The target is a thioesterase domain-containing protein from Burkholderiaceae.

Target sequence: MAEFPVPSPFIEHLGIRFVRAEHGESELALELAPSHLNTWQVMHGGLTMTLLDVALSLAGRSASPEASGLVTVEMKTTFMQPGHGTVRAFGRVLHRSTTMVYCEGEVRDAEDRLVAKAMGTFKYLRRLAVGREIHRQPGQPSD

Starting antibody Fv, with VH and VL each numbered sequentially: VH: QITLKESGPTLVKPTQTLTLTCTFSGFSLSSVGRYVSWIRQPPGKALEWLALIRRSDYTYNNPSLKSRLTVTKDTSKNQVVLTMTNMDPVDTATYYCARRGAFGALAYWGQGTLVTVSS VL: DIQMTQSPSSLSTSVGDRVTITCRASQGVDKELAWYQQKPGKAPKLLIYEGTKLKSGVASRFSGSGSGTDFTFTISSLQPEDVATYFCQQVEKPPPTFGQGTKLEIK

Modelled complex:
């Protein structure tokens, strides 16, 4: 099974599965459980935004081998159709500079329906901040 | 509606280079999560995956065919092109292009084109 | 490469019978396993993805089970239109290899 480049208890708790992140593209998978649903028994919008944030971030990280990590500056999400069953999220880099990366992504269900799209701006972290773990070492997998 | 169609020569002589074009509609390789694969099937035999290409121009060729395969694309024409060098009679097969669905599997297939390699 | 081994290589049975085809991966492929139906002269058609999920529009008599290395494809009650060759494919690691196929016929 492929492992996330940087472990995250929140992401692991949600059951989000890493598929790949390479060449400025990313893919994640999630089988929706009852705890993932809103009161209408469809994918919670907050979870959809979380899945997209991770997908776009991983795409951006995969495009810069020298970056130690990145942080979200902003992200806009448009929700188009309800999410059911199992879903996949995809991220890709649109443009990058030495300090910034601009990504887009989408969530699709098993019927290839477009659940949501996002565009986001992320900032690369160039080195570890002294006394902080705000951009945990990307080479520290959960083993 | 998503469609794919293979085109190219149906007869090739040994040692020649095969060039096949996959023309598709209903999607763009510039969209995230989309890639096209080439697959072949010798008459009466199993399917063999040959290569893929993604939006990022990332390609992956089946290692068993080494450098014989080249895949390129023209996103403005919705085309993917397979080039296979040094054809041999054992390469006689139906060649397919196919696109992955959302879940990794090949959900959309072309009708295939039979390529015969003989003198 | 991950080798995919199907069993049996061919099968002949009667309408209404239960059909079982197995697929074994040489390495773990998690849930990244697909099943295809290929009728004579036609391109393969995707039936099952992620090992167990039925593609929309596919008859409910088809099902899949398993994960990791051992997968099973089942037709609960064989119909005349199910005469075809069935293939598994792993999509976990490149190259996404196919099984050798199972030819299904009706007596």
């Amino acid at each position: 099974m492929a492992e996330f480049p940087v472990p995250s208890p929140f992401i692991e708790h949600l059951g989000i599965r890493f598929v790949r992140a390479e060449h400025g593209e990313s893919e994640l998978a999630l089988e929706l459980a009852p705890s993932h649903l809103n009161t209408w028994q469809v994918m919670h919008g907050g979870l959809t935004m979380t899945l997209l944030d991770v997908a776009l971030s991983l795409a951006g990280r995969s495009a810069s081998p020298e970056a130690s990590g990145l942080v979200t500056v902003e992200m806009k999400t448009t929700f188009m159709q309800p999410g059911h069953g199992t879903v996949r999220a995809f991220g890709r880099v649109l443009h990058r500079s030495t300090t910034m990366v601009y990504c887009e992504g989408e969530v699709r269900d098993a019927e290839d329906r477009l659940v949501a799209k996002a565009m986001g701006t992320f900032k690369y972290l160039r080195r570890l901040a002294v006394g902080r773990e705000i951009h945990r070492q990307p080479g520290q997998p959960s083993d | 509606q998503i469609t794919l169609k293979e085109s190219g020569p149906t007869l090739v002589k040994p040692t020649q280079t095969l060039t096949l074009t996959c023309t598709f509609s209903g999607f763009s390789l510039s969209s995230v999560g989309r890639y096209v694969s080439w697959i072949r099937q010798p008459p009466g035999k199993a399917l063999e995956w040959l290569a893929l290409i993604r939006r990022s121009d990332y390609t992956y060729n089946n290692p068993s065919l080494k450098s014989r395969l080249t895949v390129t694309k023209d996103t403005s024409k919705n085309q993917v092109v397979l080039t296979m060098t040094n054809m041999d009679p054992v390469d006689t097969a139906t060649y397919y292009c196919a696109r992955r669905g959302a879940f990794g599997a090949l959900a959309y297939w072309g009708q295939g084109t039979l390529v015969t390699v003989s003198s | 490469d991950i080798q995919m081994t199907q069993s049996p290589s061919s099968l002949s049975t009667s309408v209404g019978d239960r059909v079982t085809i197995t697929c074994r991966a040489s390495q773990g492929v998690d849930k990244e396993l697909a099943w295809y139906q290929q009728k004579p002269g036609k391109a393969p058609k995707l039936l099952i993805y992620e090992g167990t999920k039925l593609k929309s529009g596919v008859a409910s008599r088809f099902s899949g089970s398993g994960s990791g290395t051992d997968f099973t494809f089942t037709i609960s009650s064989l119909q005349p239109e199910d005469v075809a060759t069935y293939f598994c494919q792993q999509v976990e690691k490149p190259p996404p290899t196919f099984g050798q196929g199972t030819k299904l016929e009706i007596k």

All structures and changes in binding here are computed predictions, and none has been checked by measurement.

The first variant is VH V32K+G104I, compared with the starting design as the reference. In CDR-H1, Val32 rests against target Phe90, Arg92 and Glu106, while Gly104 in CDR-H3 grazes target Arg88. If I had to sum up the prediction in a word, it would be neutral. Lys32 only brushes target Arg108, and Ile104 lightly touches target Val19, Glu27 and Arg88. VH Arg34 trades its salt bridge to target Asp112 for one to Glu106 and leans on Phe90, so gains and losses may cancel. The reference stays.

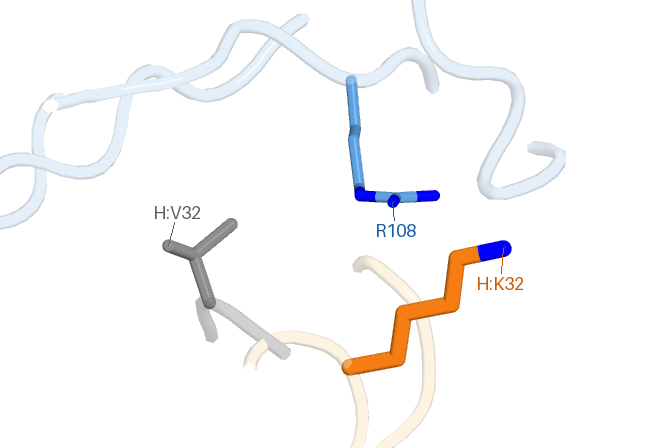
VH V32K near target Arg108, with the old binder laid onto the new pose, the old side chain gray, the new one orange and the target blue. In every panel, a dashed line is a polar contact in that particular model; the discussion ignores those that don't recur across predictions.

VL D30W replaces a CDR-L1 aspartate that forms a salt bridge with target Arg17. Summary of the prediction: a neutral change, which is not kept. Trp30 lies against target Met1 and Arg17, and VL Glu92 pairs with that arginine as VL Glu50 lets go. The new packing and rearranged charges plausibly make up for the missing aspartate.

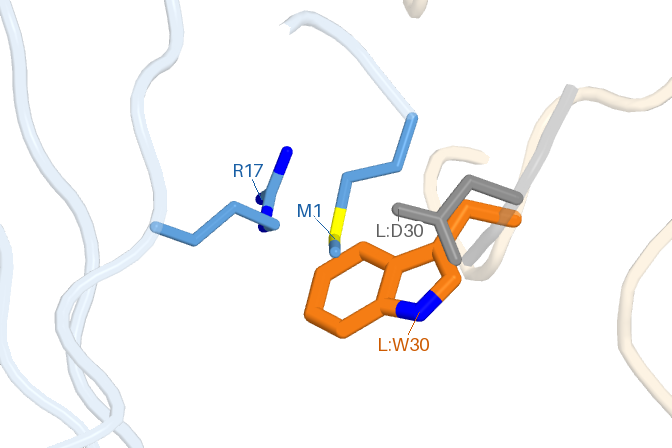
VL D30W beside target Met1 and Arg17.

VH A102H puts a ring where a small CDR-H3 alanine sits against target Asp112. The computed verdict is detrimental, so alanine stays. The variant cannot be placed reliably, leaving its contacts unknown. Histidine may be too bulky or too polar for this spot.

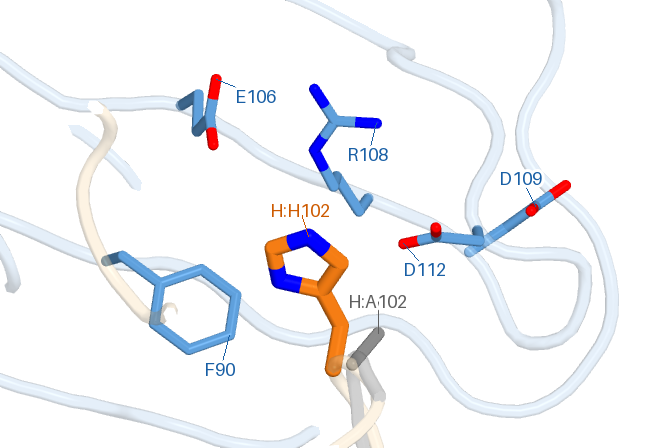
VH A102H among target Phe90, Glu106, Arg108, Asp109 and Asp112.

VH R54H changes a CDR-H2 arginine that forms salt bridges with target Glu22 and Glu25, close to the like charge of target Arg20. In a word, predicted binding is worse, and Arg54 is retained. There is no trustworthy pose to inspect, but histidine is shorter and mostly uncharged at neutral pH, so it probably serves those glutamates poorly.

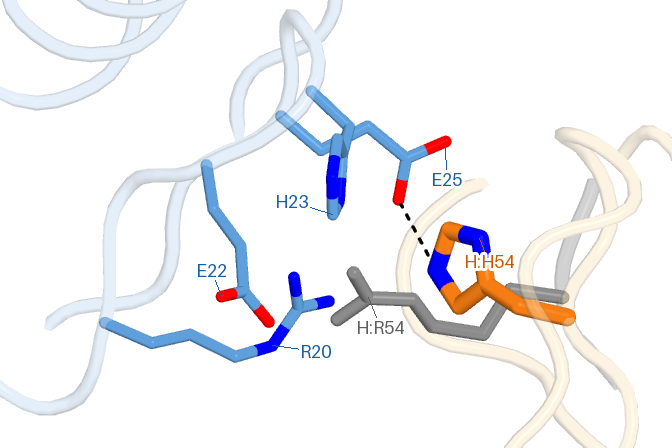
VH R54H with target Arg20, Glu22, His23 and Glu25.

VH V32Y+A102W enlarges both the valine on target Phe90, Arg92 and Glu106 and the alanine on target Asp112. Summary for the pair: a predicted setback, and neither is kept. The modelled complex is too uncertain to read. Large aromatics may crowd this part of the target's sheet, though either mutation could be responsible.

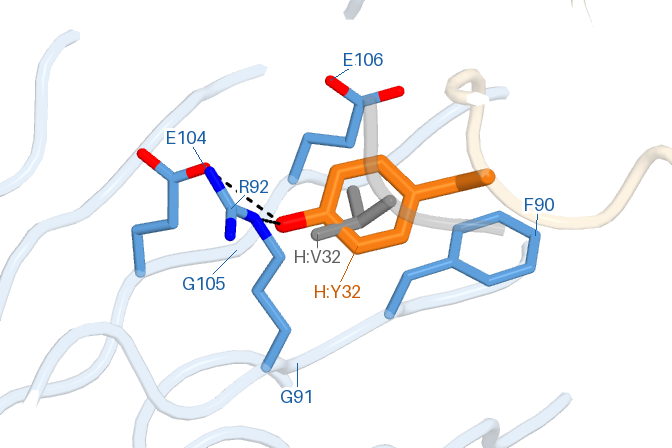
VH V32Y by target Phe90 to Arg92 and Glu104 to Glu106.

VH A102V gives the alanine next to target Asp112 a short branch. The modelled verdict is beneficial, and this variant becomes the reference. Val102 reaches target Arg88, Phe90 and Arg108 as well as Asp112, although VL Tyr49 loses touch with target Ala110. Even charged residues offer nonpolar carbon along their stems, and in this background valine seems to fill the space among them without the bulk of histidine.

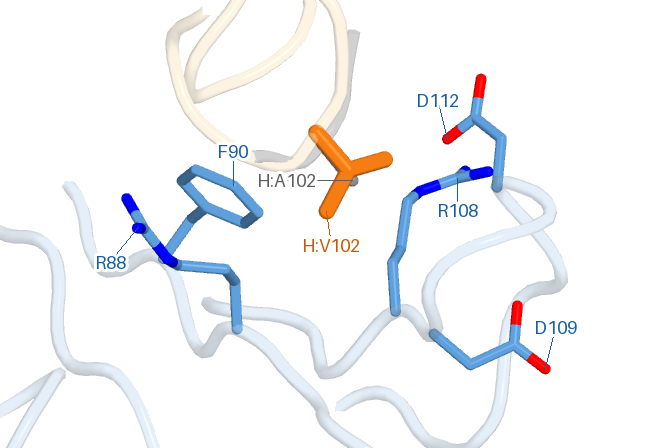
VH A102V amid target Arg88, Phe90, Arg108, Asp109 and Asp112.

VH F103W + VL E32W alters both chains. VH Phe103 lies across target Thr86, Val87, Arg88, Asp109 and Ala110, and VL Glu32 forms salt bridges with target Arg17 and Arg88. Put briefly, the prediction is far worse, and the reference holds. No dependable pose emerges. Tryptophan cannot replace the glutamate's charge, and added bulk near target Arg88 may also hurt, but the effects cannot be separated.

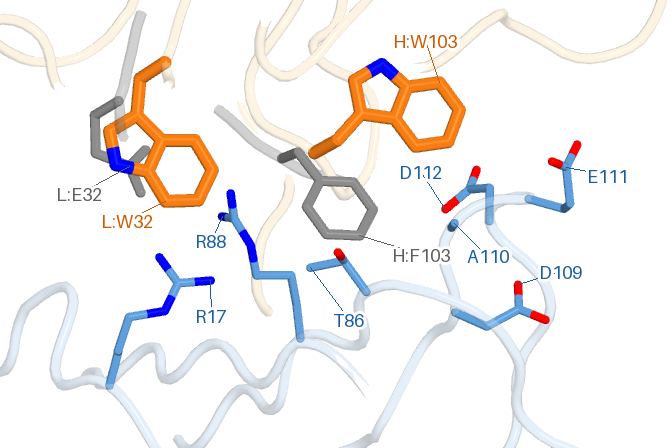
VH F103W + VL E32W with target Arg17, Thr86, Arg88 and Asp109 to Asp112.

VH F103T + VL E92Y changes the same broadly packed phenylalanine, along with a CDR-L3 glutamate that only skims target Met1 and Ala2. Summary for this pair: a predicted improvement, and both are carried forward. Thr103 keeps contact with target Ala110 and makes a backbone hydrogen bond to Arg88, while Tyr92 hydrogen-bonds to the backbone of target Ala2. VL Tyr49 regains target Ala110 and VL Glu50 bonds to target Thr86, though VH Arg99 loses its bridge to target Asp112. The smaller threonine may let VL settle closer, but neither mutation can be credited alone.

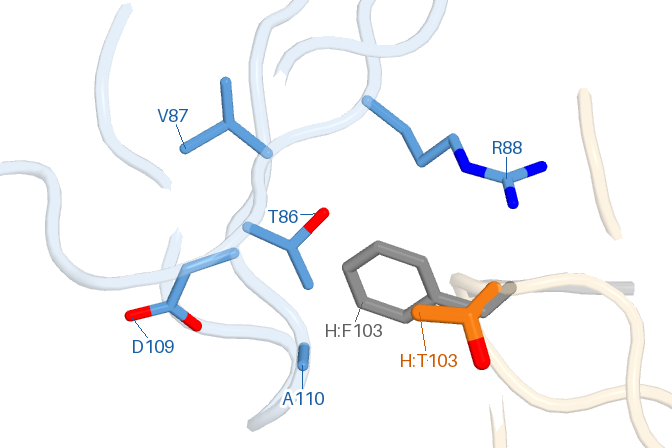
VH F103T next to target Thr86, Val87, Arg88, Asp109 and Ala110.

VH R100K swaps one positive side chain for another in CDR-H3. Arg100 pairs with target Glu27 while sitting near target Arg20 and Arg88. The predicted verdict is detrimental, so arginine remains. Lys100 keeps the salt bridge and is no longer close to those like charges, so the contacts do not explain the loss. A conservative substitution is not necessarily a harmless one.

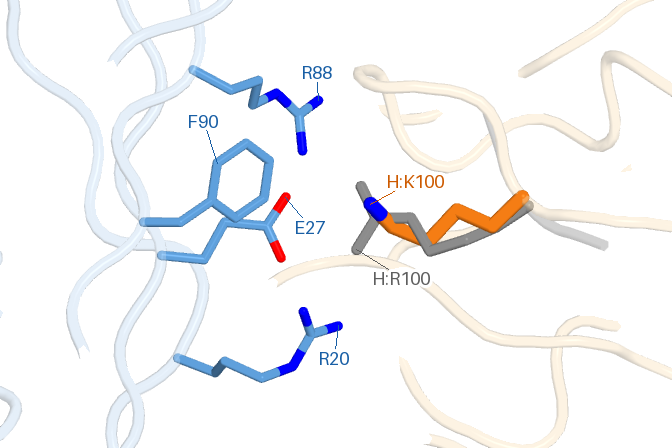
VH R100K with target Arg20, Glu27, Arg88 and Phe90.

In VH S31T+R55F, the original Ser31 has no stable target contact. Arg55 lies against target Glu25 and Arg92, forming a salt bridge with the former and sharing the charge of the latter. One word for the prediction would be better, and the pair joins the reference. Phe55 covers the same residues, and Thr31 just reaches target Glu106 and Arg108. VH Ser56 now hydrogen-bonds to target Glu25, VH Val32 meets target Glu106, and VH Arg99 recovers target Asp112. Relief of repulsion with packing preserved is a plausible reason, although threonine may contribute too.

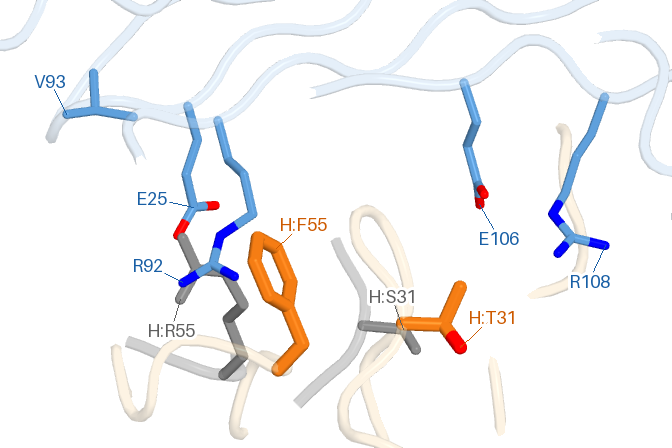
VH S31T+R55F with target Glu25, Arg92, Val93, Glu106 and Arg108.

VH Y108N shrinks a CDR-H3 tyrosine that makes only glancing contact with target Asp112. Summary for Y108N: a computed setback, so tyrosine stays. Asn108 has no lasting partner on the target, VH Val32 slips off target Glu106, and VH Val102 leaves target Asp109. These indirect losses suggest that the ring helps position the binding loops.

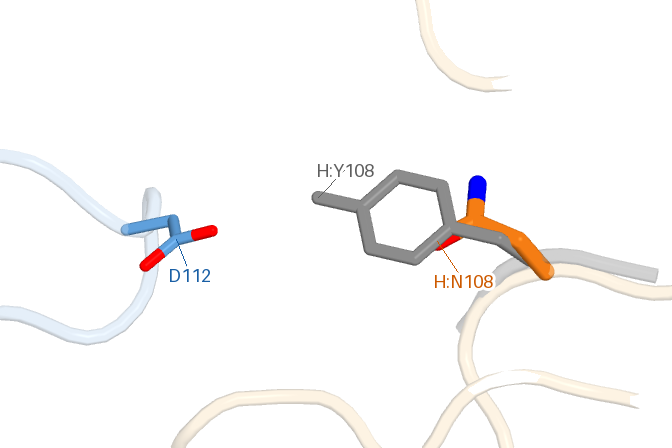
VH Y108N and target Asp112.

VL E32W+E50L replaces glutamates that each form salt bridges with target Arg17 and Arg88. Glu50, in CDR-L2, also touches and hydrogen-bonds to target Thr86. The modelled verdict is strongly detrimental, and neither mutation is kept. The variant's placement is unreliable, but hydrophobic side chains would likely leave those arginines short of countercharge. Both variants containing E32W fare very poorly, though neither tests it alone.

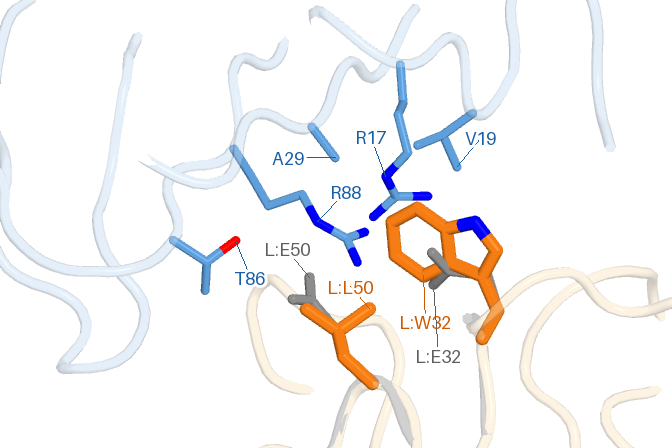
VL E32W+E50L laid onto the earlier design's pose, with target Arg17, Val19, Ala29, Thr86 and Arg88.

VH R34S + VL Y92F removes polar groups from both chains. VH Arg34 pairs with target Asp112 near target Arg108, and VL Tyr92 rests on target Met1 and Ala2, bonding to the latter's backbone. In a word, the expected binding is worse, and the reference is unchanged. Ser34 makes no consistent contact, and Phe92, lacking the hydroxyl, merely grazes target Ala2. The lost salt bridge, the lost hydrogen bond or both could account for this.

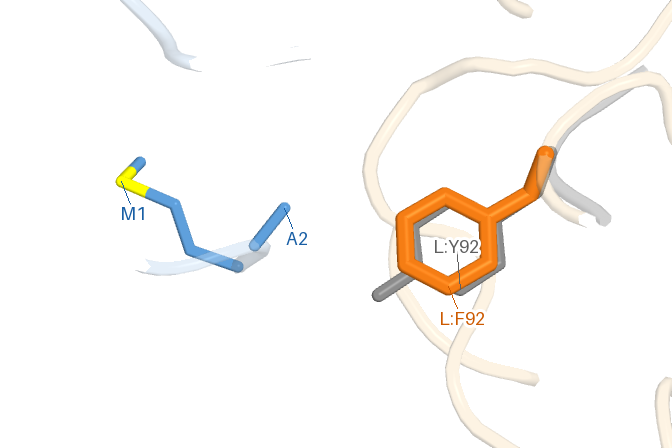
VL Y92F beside target Met1 and Ala2.

VH Y58H exchanges the CDR-H2 ring that leans on target His23. Summary for Y58H: a predicted improvement, and the new reference. His58 still meets target His23, and nearby VH Tyr60 gains a hydrogen bond to target Glu22. The smaller ring may allow this stretch of CDR-H2 to fit more snugly.

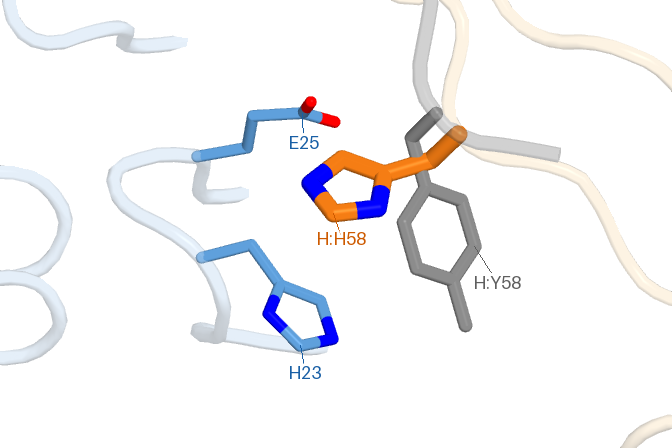
VH Y58H near target His23 and Glu25.

VL E50R reverses the charge of the glutamate that engages target Arg17, Arg88 and Thr86. The computed verdict is severely detrimental, and Glu50 stays. Arg50 finds a salt bridge with target Glu31 but sits near the positive Arg17 and gives up the old bonds. VH Arg100 and Val102 also come off target Phe90, and VH Tyr60 loses target Glu22. This single mutation is the clearest sign that the target's basic patch favors an acidic partner.

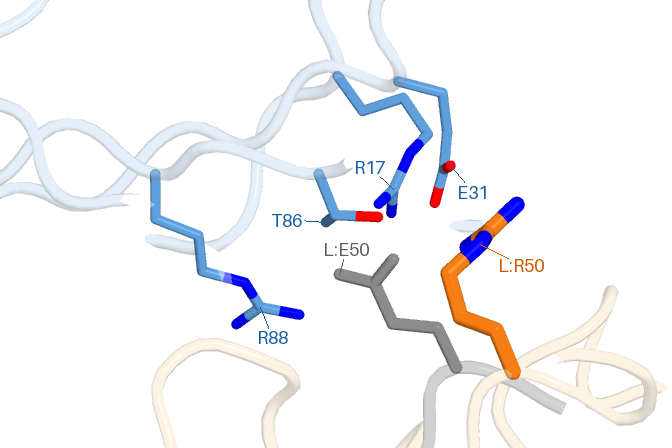
VL E50R among target Arg17, Glu31, Thr86 and Arg88.

VH Y35E changes a CDR-H1 tyrosine with no persistent contact to the target. If one word has to cover the prediction, it is better, and Glu35 enters the reference. It does not engage the target either, but VH Ser30 gains a backbone hydrogen bond to target Arg92 and VH Arg54 settles against target Arg20, while VH Arg100 leaves target Phe90. No direct contact explains the gain, which may come from loop shape or overall charge.

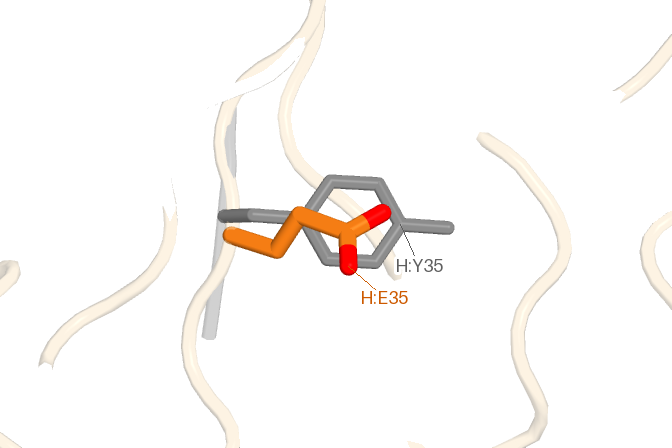
VH Y35E, with no target residue close enough to be drawn.

VH V102A restores alanine where valine touches target Arg88, Phe90, Arg108, Asp109 and Asp112. Summary for V102A: a neutral change in predicted binding, so the reference keeps valine. Ala102 still contacts target Phe90 and Asp112 and adds a backbone hydrogen bond to that aspartate, which also gains a bond from VH Tyr108 but loses VH Arg34. These bonds may offset the reduced packing, and valine's earlier advantage appears to depend on its surroundings.

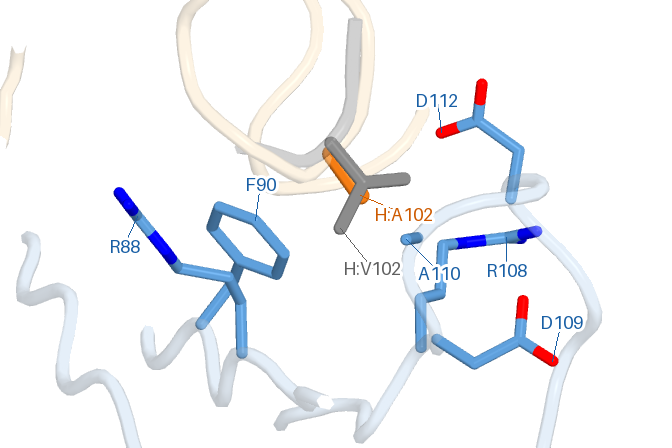
VH V102A with target Arg88, Phe90, Arg108, Asp109, Ala110 and Asp112.

The best design overall carries VH S31T+Y35E+R55F+Y58H+A102V+F103T and VL E92Y. It is predicted to bind far better than the start, with a confidently modelled interface.

Its sequence is: VH: QITLKESGPTLVKPTQTLTLTCTFSGFSLSTVGREVSWIRQPPGKALEWLALIRFSDHTYNNPSLKSRLTVTKDTSKNQVVLTMTNMDPVDTATYYCARRGVTGALAYWGQGTLVTVSS VL: DIQMTQSPSSLSTSVGDRVTITCRASQGVDKELAWYQQKPGKAPKLLIYEGTKLKSGVASRFSGSGSGTDFTFTISSLQPEDVATYFCQQVYKPPPTFGQGTKLEIK

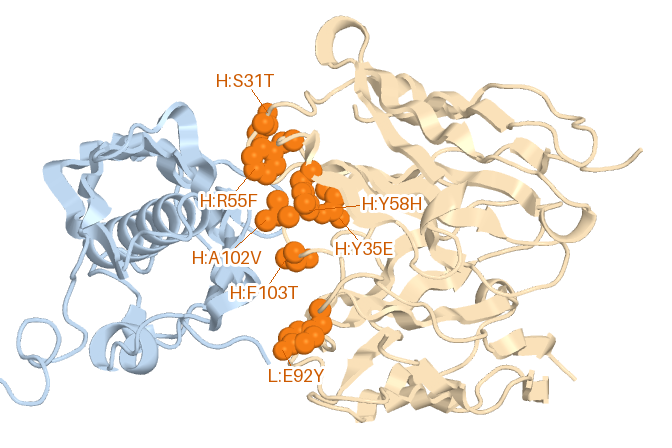
The whole final complex, with the target pale blue, the binder pale orange and the side chains that differ from the start as orange spheres.

The predictions favor a binder that matches this target's charges patch by patch. On VL, that means acidic residues at 32 and 50 facing target Arg17 and Arg88, with Lys31 and Lys53, which no variant tests, paired with target Glu31. On VH, it means arginines at 54, for target Glu22 and Glu25, and at 100, for target Glu27. VH Arg34 and Arg99 serve target Asp112, though neither is tested alone.

Between these charges, the models favor compact side chains: valine at VH 32, valine or alanine at VH 102, and threonine at VH 103 in company with VL Tyr92, which bonds to the target's N-terminal backbone. Rings suit other places, with VH His58 on target His23, VH Phe55 (introduced alongside Thr31) on target Glu25 and Arg92, and VH Tyr108 in an apparently supporting role. Glutamate is preferred to tyrosine at VH 35 despite making no direct contact.

Above all, the predictions argue against reversing the charge at VL 50 or making VL 32 and 50 hydrophobic together. They also disfavor large rings at VH 102, histidine at VH 54 and even lysine at VH 100.